The target was the Prolamin-like domain-containing protein from Arabidopsis.

Target sequence: MKLKQTKKNLCSRTNIDFIPGCFHALQLAYNKNYSRLTRNCCRAVFSLPTTCVLLVYPGKTYPITTFRLICIYSDPPPASSPSIL

Starting antibody Fv, heavy chain (HC) and light chain (LC): VH: EVQLQESGPSLVKPSQTLSLTCSVTGDSITSLNISWIRKFPGNKLEYMGYIFYAGITLYHPSLKSRISITRDTSKNQYYLQLNSVTTEDTATYYCASPRRGVWGAGTTVTVSS VL: DIVLTQSPATLSVTPGDSVSLSCRASQSIDDNLHWYQQKSHESPRLLIKYTSQRASGIPSRFSGSGSGTDFTLSINSVETEDFGMYFCQQIYSFPPTFGGGTKLEIK

The predicted pose of the binder on its target:
Amino acid sequence: MKLKQTKKNLCSRTNIDFIPGCFHALQLAYNKNYSRLTRNCCRAVFSLPTTCVLLVYPGKTYPITTFRLICIYSDPPPASSPSIL
Amino acid sequence: EVQLQESGPSLVKPSQTLSLTCSVTGDSITSLNISWIRKFPGNKLEYMGYIFYAGITLYHPSLKSRISITRDTSKNQYYLQLNSVTTEDTATYYCASPRRGVWGAGTTVTVSS
Amino acid sequence: DIVLTQSPATLSVTPGDSVSLSCRASQSIDDNLHWYQQKSHESPRLLIKYTSQRASGIPSRFSGSGSGTDFTLSINSVETEDFGMYFCQQIYSFPPTFGGGTKLEIK
């Protein structure tokens, strides 16, 4: 059968870099700080191919699907914190 | 406060399509994402899929060929369709908000002839 | 898929006891683990998010710890309302998966 995939299937930075602060927010999210994520940044994450990995620091990558789950579970609010009652 | 309520048939025959509704109160679904989760007899939980606030869907790979998750923003409702059901699809079905950790009460569906 | 193995399957205790429930992942998931409680005839309730962060409204007697592959839910001084099923869920890799559950029951 054919190759599954090679290593270094890196995500393109173009859509992320277009969103001010998005790459930095993803670096923070890699370090478990989700406070800077925005819905626009998360839309950029969802636009990337499911098979790619994002290089967030030298030698440090996460699969894009991991960032998708972070976006889903953190679900950044549109501007203000919703009430959790 | 966001509240979720599942509804639909309690009995579905094999090979038919299971159709469920998740009704949302307390917020507009244009600003939410939800997941569908099911609990089998014997207490095994399975994630089925997500629908994100932009209408983007993400399905469990084992269900991808027969699942559809949609929404109607004018009715503030989400929908689950599962095609070609078998008795192995007998379960309690939940919709849930992943961020808020809020789950609906669940609806039990039996697949039987 | 990432397999989560919960142990023990059943834990019988007397109210007032302190207990620990184990969840082991088949590979490292960092801290991407949630804990849920489900009582009979109720929907699941989120207890702990990201290993150690209590969800809103969850009593301080519930705590979570661990990292990588080994995770623990601790209940300090079990109360009668705590009996029921406890599930872990990983949210590191798609698809998210759940453990098989631990039943906490009265001795």
């Amino acid at each position: 059968m054919k190759l599954k995939q090679t290593k270094k299937n890196l995500c393109s930075r173009t859509n992320i870099d277009f969103i001010p602060g998005c790459f930095h927010a993803l670096q923070l999210a890699y370090n478990k700080n989700y406070s800077r994520l925005t819905r626009n940044c998360c839309r950029a994450v969802f636009s990337l191919p499911t098979t790619c990995v994002l290089l967030v620091y030298p030698g440090k990558t996460y699969p894009i699907t991991t960032f998708r789950l972070i976006c889903i579970y953190s679900d950044p609010p549109p501007a203000s914190s919703p009430s959790i009652l | 406060e966001v509240q979720l309520q599942e509804s639909g048939p309690s009995l579905v025959k094999p090979s038919q399509t299971l159709s469920l509704t998740c009704s949302v109160t307390g917020d507009s679904i244009t600003s939410l994402n939800i997941s569908w989760i099911r609990k089998f007899p014997g207490n095994k939980l399975e994630y089925m899929g997500y629908i994100f606030y932009a209408g983007i869907t993400l399905y469990h790979p084992s269900l991808k060929s027969r699942i559809s998750i949609t929404r109607d923003t004018s009715k503030n409702q989400y929908y689950l369709q599962l095609n070609s059901v078998t008795t192995e699809d007998t379960a309690t079905y939940y919709c849930a908000s992943p961020r808020r950790g809020v789950w609906g009460a669940g609806t039990t569906v039996t697949v039987s002839s | 898929d990432i397999v989560l193995t919960q142990s023990p399957a059943t834990l019988s205790v007397t109210p007032g006891d302190s207990v620990s429930l184990s969840c082991r992942a088949s590979q490292s998931i960092d801290d991407n683990l949630h804990w849920y409680q489900q009582k009979s005839h109720e929907s699941p309730r989120l207890l702990i998010k990201y290993t150690s962060q209590r969800a809103s409204g969850i009593p301080s007697r519930f705590s979570g710890s661990g990292s990588g592959t080994d995770f623990t839910l601790s209940i300090n001084s079990v109360e009668t309302e705590d009996f029921g099923m406890y599930f872990c869920q990983q949210i590191y890799s798609f698809p998210p998966t759940f453990g098989g559950g631990t039943k906490l029951e009265i001795k």

All structures and binding outcomes here were computed predictions, and none was measured experimentally.

## Candidate 1: HC Ser31Arg/Ile56His

When HC Ser31Arg/Ile56His was introduced (numbering runs sequentially along each chain), the predicted complex was about as tight as before. HC Arg31 kept the serine's backbone hydrogen bond to target Arg39. HC His56 lay against target Phe46, as the isoleucine had, and added a hydrogen bond to its backbone. Elsewhere, LC Asp30 and Asp31 lost their salt bridges to target Lys32, so gains and losses may have cancelled. The starting design remained the baseline.

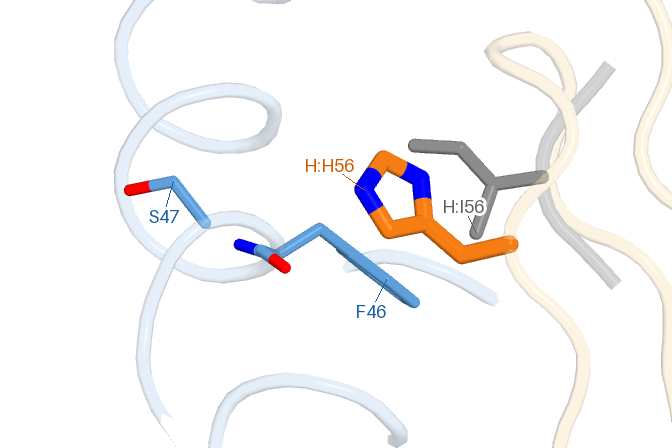
HC Ile56His beside target Phe46 and Ser47, with the old side chain gray, the new one orange and target residues blue. Only one of the repeated predictions is pictured each time, with dashes for its possible hydrogen bonds; only those that persist from model to model count as bonds in the text.

## Candidate 2: HC Gly101His

For this binder, HC Gly101His was predicted to be binding-neutral. Neither glycine nor histidine made a lasting contact with the target, which suggested that the larger side chain found room but nothing useful to engage. The replacement was not kept.

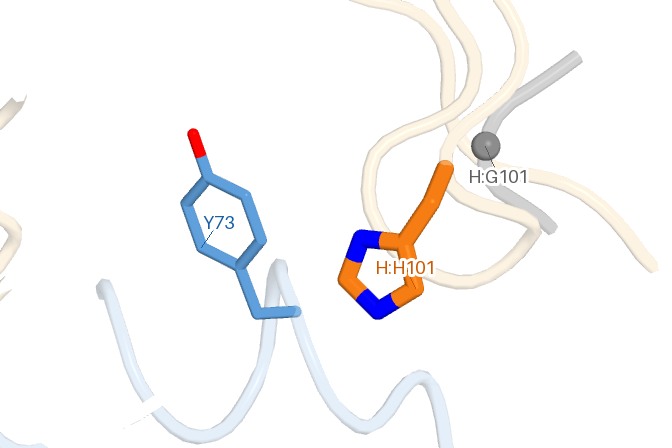
HC Gly101His, shown with target Tyr73.

## Candidate 3: HC Leu32Asp

The HC Leu32Asp variant was set against the baseline, and its predicted binding was superior. In CDR-H1, the leucine had made no steady contact, whereas the aspartate grazed target Arg39. Neighbouring HC Ser31 gained contact with target Pro78, while LC Tyr92 left target Tyr62. A negative charge near an arginine may have helped, although so light a contact left the cause uncertain. This candidate became the baseline.

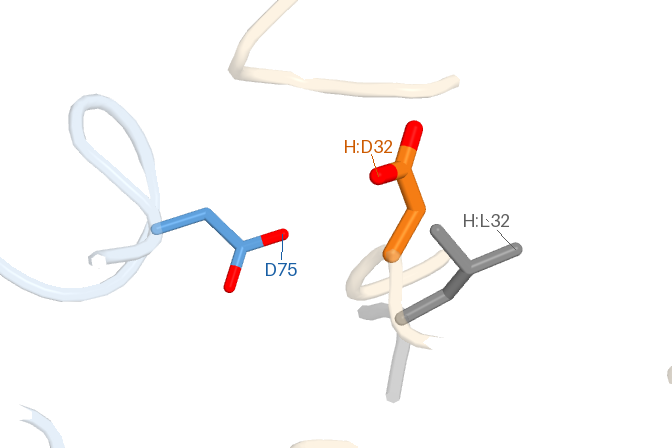
HC Leu32Asp, shown with target Asp75.

## Candidate 4: LC Tyr92Val/Ser93Arg

The outcome of LC Tyr92Val/Ser93Arg was a predicted loss of binding. In CDR-L3, Val92 preserved the backbone hydrogen bond to target Thr66 but not the tyrosine's packing against it, and LC Arg93 only skimmed target Pro63, Thr66 and Leu69. HC Ser31 also lost hold of target Arg39 and Pro78. Removing the aromatic ring was a plausible cost, but the two replacements could not be separated, and both were dropped.

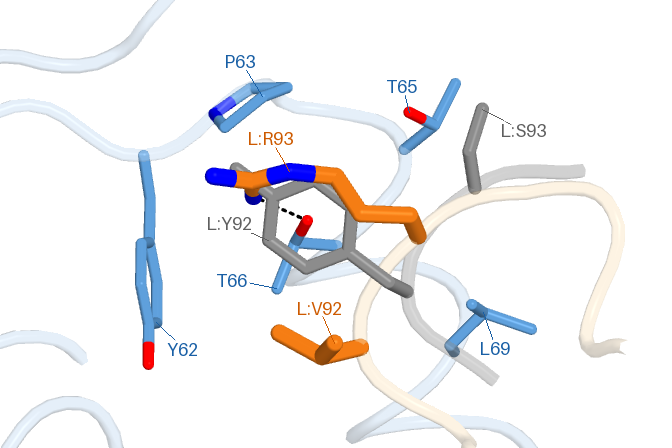
LC Tyr92Val/Ser93Arg among target Tyr62, Pro63, Thr65, Thr66 and Leu69.

## Candidate 5: LC Tyr92Lys

When LC Tyr92Lys was introduced, the modelled complex was weaker. The lysine kept the backbone hydrogen bond to target Thr66 and reached target Tyr62, but like valine it gave up the packing against that threonine. Again HC Ser31 lost its contacts with target Arg39 and Pro78. A backbone bond can survive a change of side chain, so these shared losses were the likelier explanation. The baseline stood.

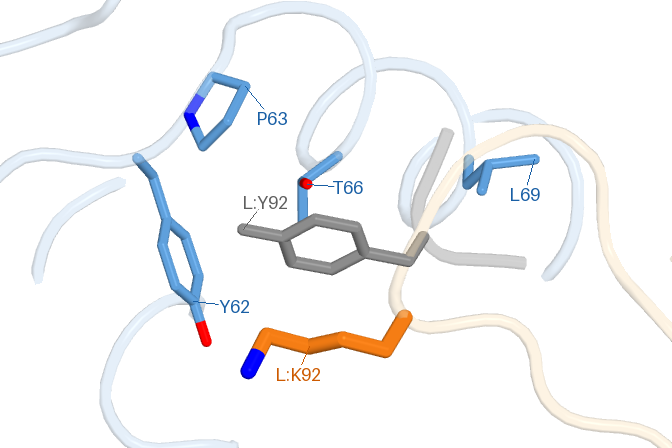
LC Tyr92Lys with target Tyr62, Pro63, Thr66 and Leu69.

## Candidate 6: LC Asp30Ile

For this binder, LC Asp30Ile hindered predicted binding. The CDR-L1 aspartate had formed a salt bridge with target Lys32 and a hydrogen bond to target Tyr62. Isoleucine, with a purely hydrocarbon side chain, could form neither and merely brushed both residues. This patch appeared to prefer a polar partner, and the aspartate stayed.

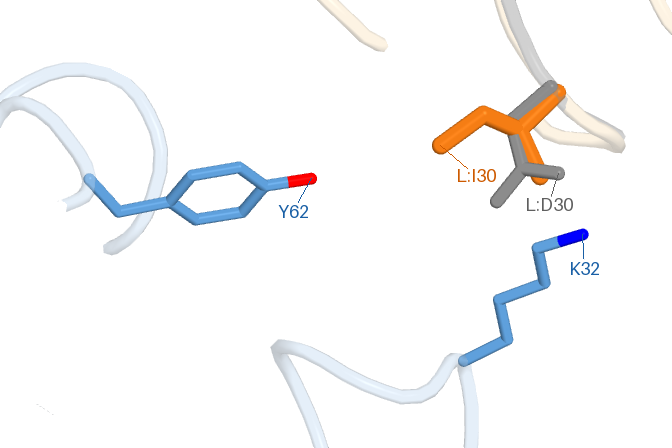
LC Asp30Ile near target Lys32 and Tyr62, with the old binder laid onto the new pose.

## Candidate 7: LC Asp31Leu/Ser93Thr

Set against the baseline, the LC Asp31Leu/Ser93Thr variant was indistinguishable in computed binding. LC Leu31 still rested against target Lys32, though without the salt bridge, and LC Thr93 touched target Thr65 and Leu69 as lightly as serine had. The charge at LC position 31 therefore seemed dispensable, unless renewed contact between LC Tyr92 and target Tyr62 had compensated. Neither replacement was retained.

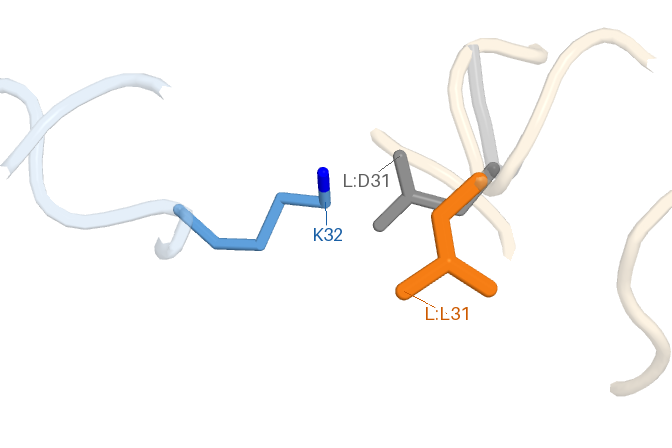
LC Asp31Leu next to target Lys32.

## Candidate 8: HC Tyr53Lys/Arg99Pro

The outcome of HC Tyr53Lys/Arg99Pro was a loss of predicted binding. HC Lys53 still lay along target Arg39, but now brought two positive charges together. In CDR-H3, Pro99 contacted target Tyr73, Ser74 and Asp75, yet could not reproduce the arginine's salt bridge to that aspartate. Either the repulsion or the missing charge pair could have been responsible, and the baseline was unchanged.

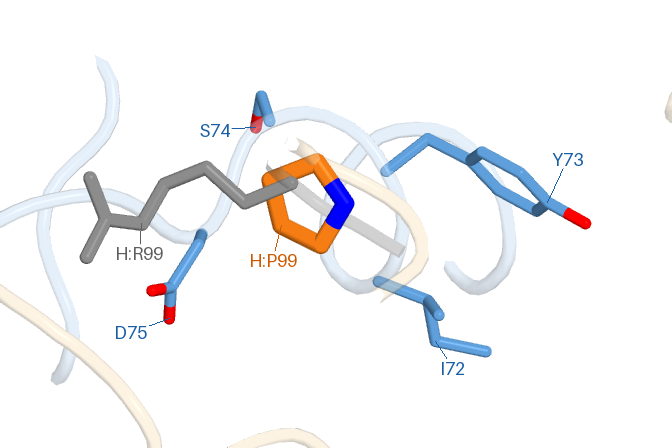
HC Arg99Pro with target Ile72, Tyr73, Ser74 and Asp75.

## Candidate 9: LC His34Pro/Ser93Trp

When LC His34Pro/Ser93Trp was introduced, the complex was predicted to be weaker. LC His34 had sat against target Tyr73, whereas proline made no steady contact. LC Trp93 found a new contact with target Pro63. The loss at target Tyr73 may have outweighed that gain, and proline, lacking a backbone NH, can also disturb a fold. Neither replacement was tested alone, and neither was kept.

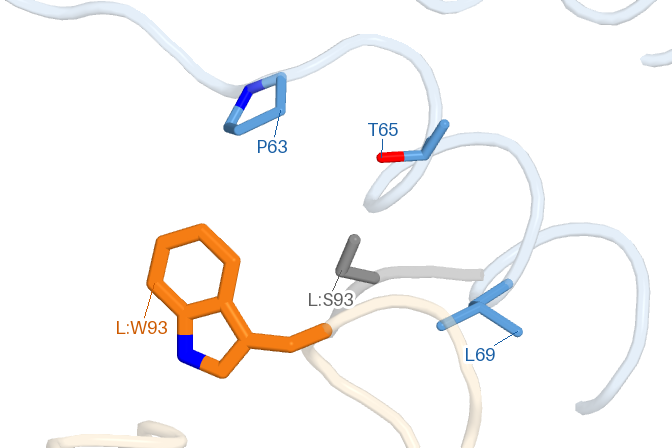
LC Ser93Trp near target Pro63, Thr65 and Leu69.

## Candidate 10: HC Ser31Asp/Leu58Glu with LC Tyr92Lys

For this binder, HC Ser31Asp/Leu58Glu together with LC Tyr92Lys was predicted to help binding. In CDR-H2, Leu58 had scarcely reached target Arg68, but glutamate formed a salt bridge with it. HC Asp31 kept the backbone hydrogen bond to target Arg39 while placing another negative charge nearby. LC Lys92 again exchanged packing against target Thr66 for contact with target Tyr62.

Since LC Tyr92Lys alone had been unfavorable on the same baseline, the gain probably came from one or both HC replacements, each matching an acid to a target arginine. All three entered the new baseline.

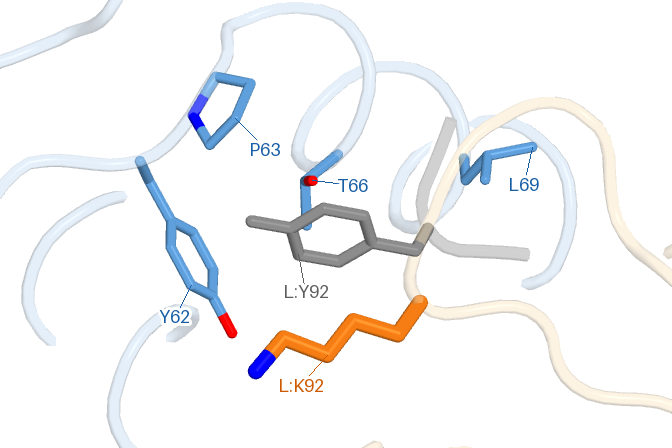
LC Tyr92Lys in this candidate, with target Tyr62, Pro63, Thr66 and Leu69.

## Candidate 11: LC Asp31Thr

The LC Asp31Thr variant was compared with the new baseline, and its predicted binding was about the same. The aspartate had already lost its salt bridge to target Lys32 in candidate 10 and simply leaned on that residue. Threonine made a fainter contact, apparently at little cost. The baseline did not change.

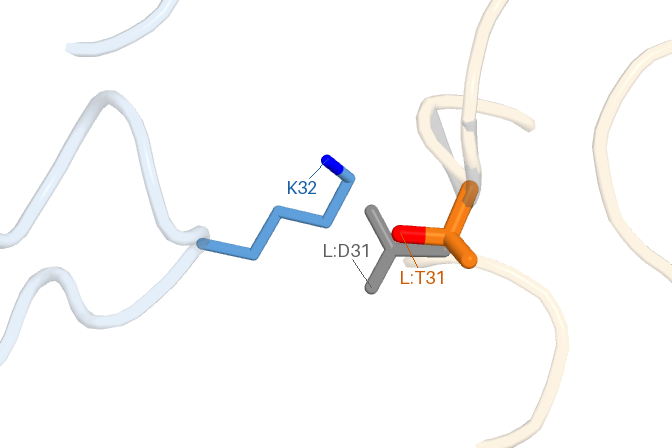
LC Asp31Thr beside target Lys32.

## Candidate 12: HC Tyr53Phe with LC Asp31Thr

The outcome of HC Tyr53Phe with LC Asp31Thr was a predicted gain in binding. HC Phe53 kept its ring against target Arg39 and Arg43 but lost the tyrosine's hydrogen bond to the backbone of the former. LC Thr31 rested on target Lys32, as aspartate had.

Because LC Asp31Thr alone had been neutral, the gain pointed to the phenylalanine or to the combination. The contacts did not explain why losing a hydroxyl should help. Both replacements were carried forward.

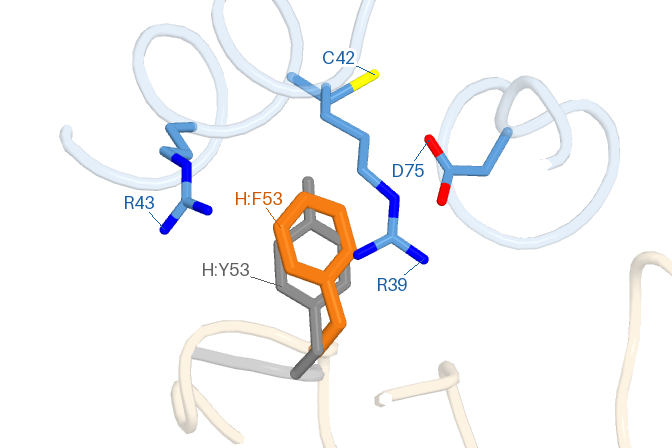
HC Tyr53Phe among target Arg39, Cys42, Arg43 and Asp75.

## Candidate 13: HC Tyr50Asp

When HC Tyr50Asp was introduced, the computed complex was weaker. The CDR-H2 tyrosine had covered target Phe46 and Ile72, whereas aspartate only just reached the isoleucine. Nearby HC Phe52 also lost contact with target Cys42 and Arg43. A short, charged side chain was probably a poor match for this hydrophobic surface, and the tyrosine stayed.

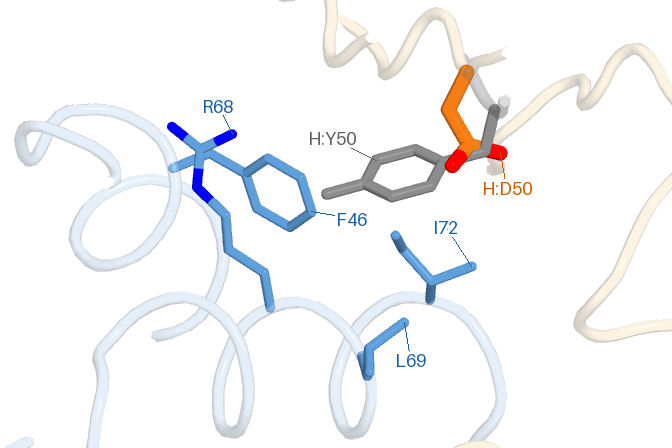
HC Tyr50Asp with target Phe46, Arg68, Leu69 and Ile72.

## Candidate 14: HC Phe53Leu

For this binder, HC Phe53Leu was predicted to hinder binding. Leucine still met target Arg39 and Arg43 and even added target Phe46, while HC Phe52 shifted from target Cys42 and Arg43 to Cys71 and Asp75. A flat aromatic ring may have suited the arginines better than a branched side chain, or held its neighbour in a better position. The baseline kept phenylalanine.

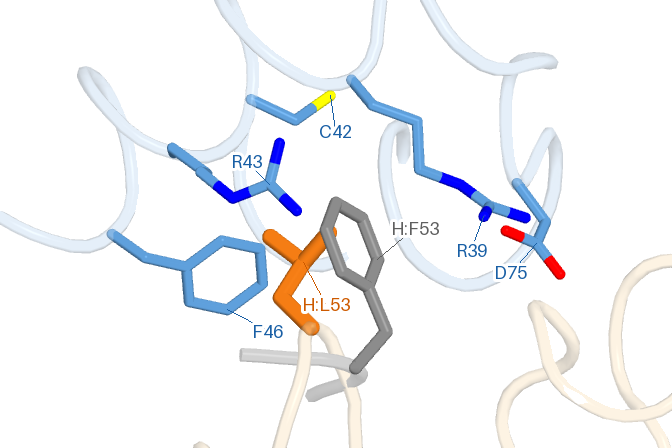
HC Phe53Leu among target Arg39, Cys42, Arg43, Phe46 and Asp75.

## Candidate 15: HC Glu58Tyr

The HC Glu58Tyr variant was set against the baseline, and its predicted binding was far inferior. The salt bridge to target Arg68 vanished, tyrosine found no steady contact in return, and HC Phe52 parted from target Arg43. Since leucine had also hardly engaged target Arg68, the result suggested that this position depended on negative charge. The replacement was discarded.

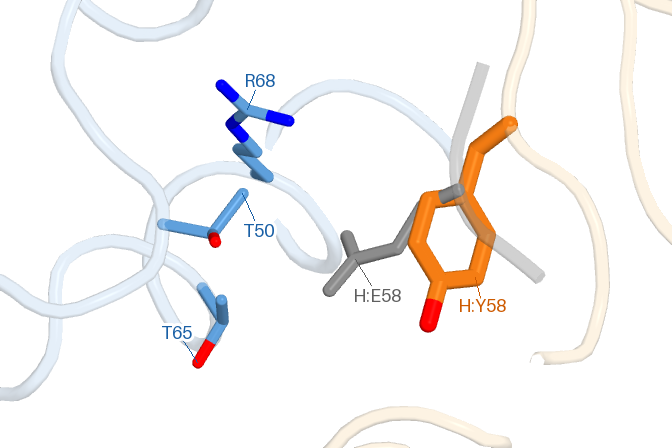
HC Glu58Tyr near target Thr50, Thr65 and Arg68.

## What the predictions favored

The best design was candidate 12, predicted to bind far better than the start, with a confidently modelled interface. It carried HC Ser31Asp/Leu32Asp/Tyr53Phe/Leu58Glu and LC Asp31Thr/Tyr92Lys.

Final sequence: VH: EVQLQESGPSLVKPSQTLSLTCSVTGDSITDDNISWIRKFPGNKLEYMGYIFFAGITEYHPSLKSRISITRDTSKNQYYLQLNSVTTEDTATYYCASPRRGVWGAGTTVTVSS VL: DIVLTQSPATLSVTPGDSVSLSCRASQSIDTNLHWYQQKSHESPRLLIKYTSQRASGIPSRFSGSGSGTDFTLSINSVETEDFGMYFCQQIKSFPPTFGGGTKLEIK

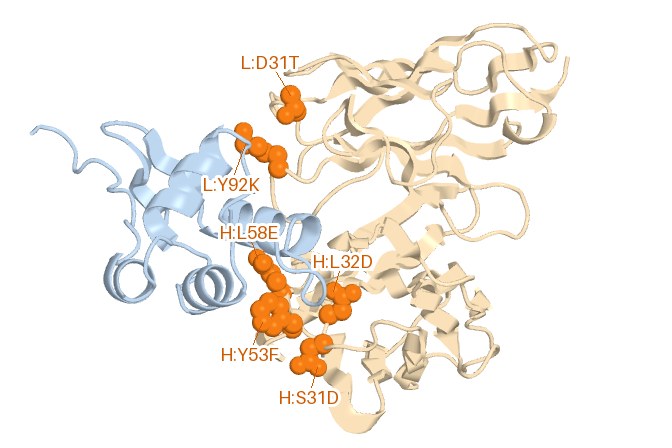
The whole final complex, with the target pale blue, the binder pale orange and side chains that differ from the start as orange spheres.

The predictions favored acids facing the target's arginines, most clearly HC Glu58 opposite target Arg68, and also HC Asp32 near target Arg39. HC Asp31 fitted that pattern but was never tested alone. They also favored aromatic rings in CDR-H2, with Tyr50 over target Phe46 and Ile72 and Phe53 against target Arg39 and Arg43. On the LC, aspartate was preferred to isoleucine at position 30, beside target Lys32, whereas position 31 was tolerant.

Much of the remaining interface was never varied alone. HC Phe52 shared the hydrophobic patch, HC Arg99 met target Asp75, and LC Phe94 and Pro96 covered target Leu69. HC Pro98 and LC His34, Gln89 and Ile91 surrounded target Tyr73.

The predictions argued against losing the acid at HC position 58, placing one at HC position 50, or giving up the ring at HC position 53. Prolines at HC position 99 and LC position 34 were suspect, though tried only alongside other replacements. LC Lys92, despite its place in the final design, was disfavored on its own, so the predictions gave no reason to prefer it to tyrosine against target Thr66.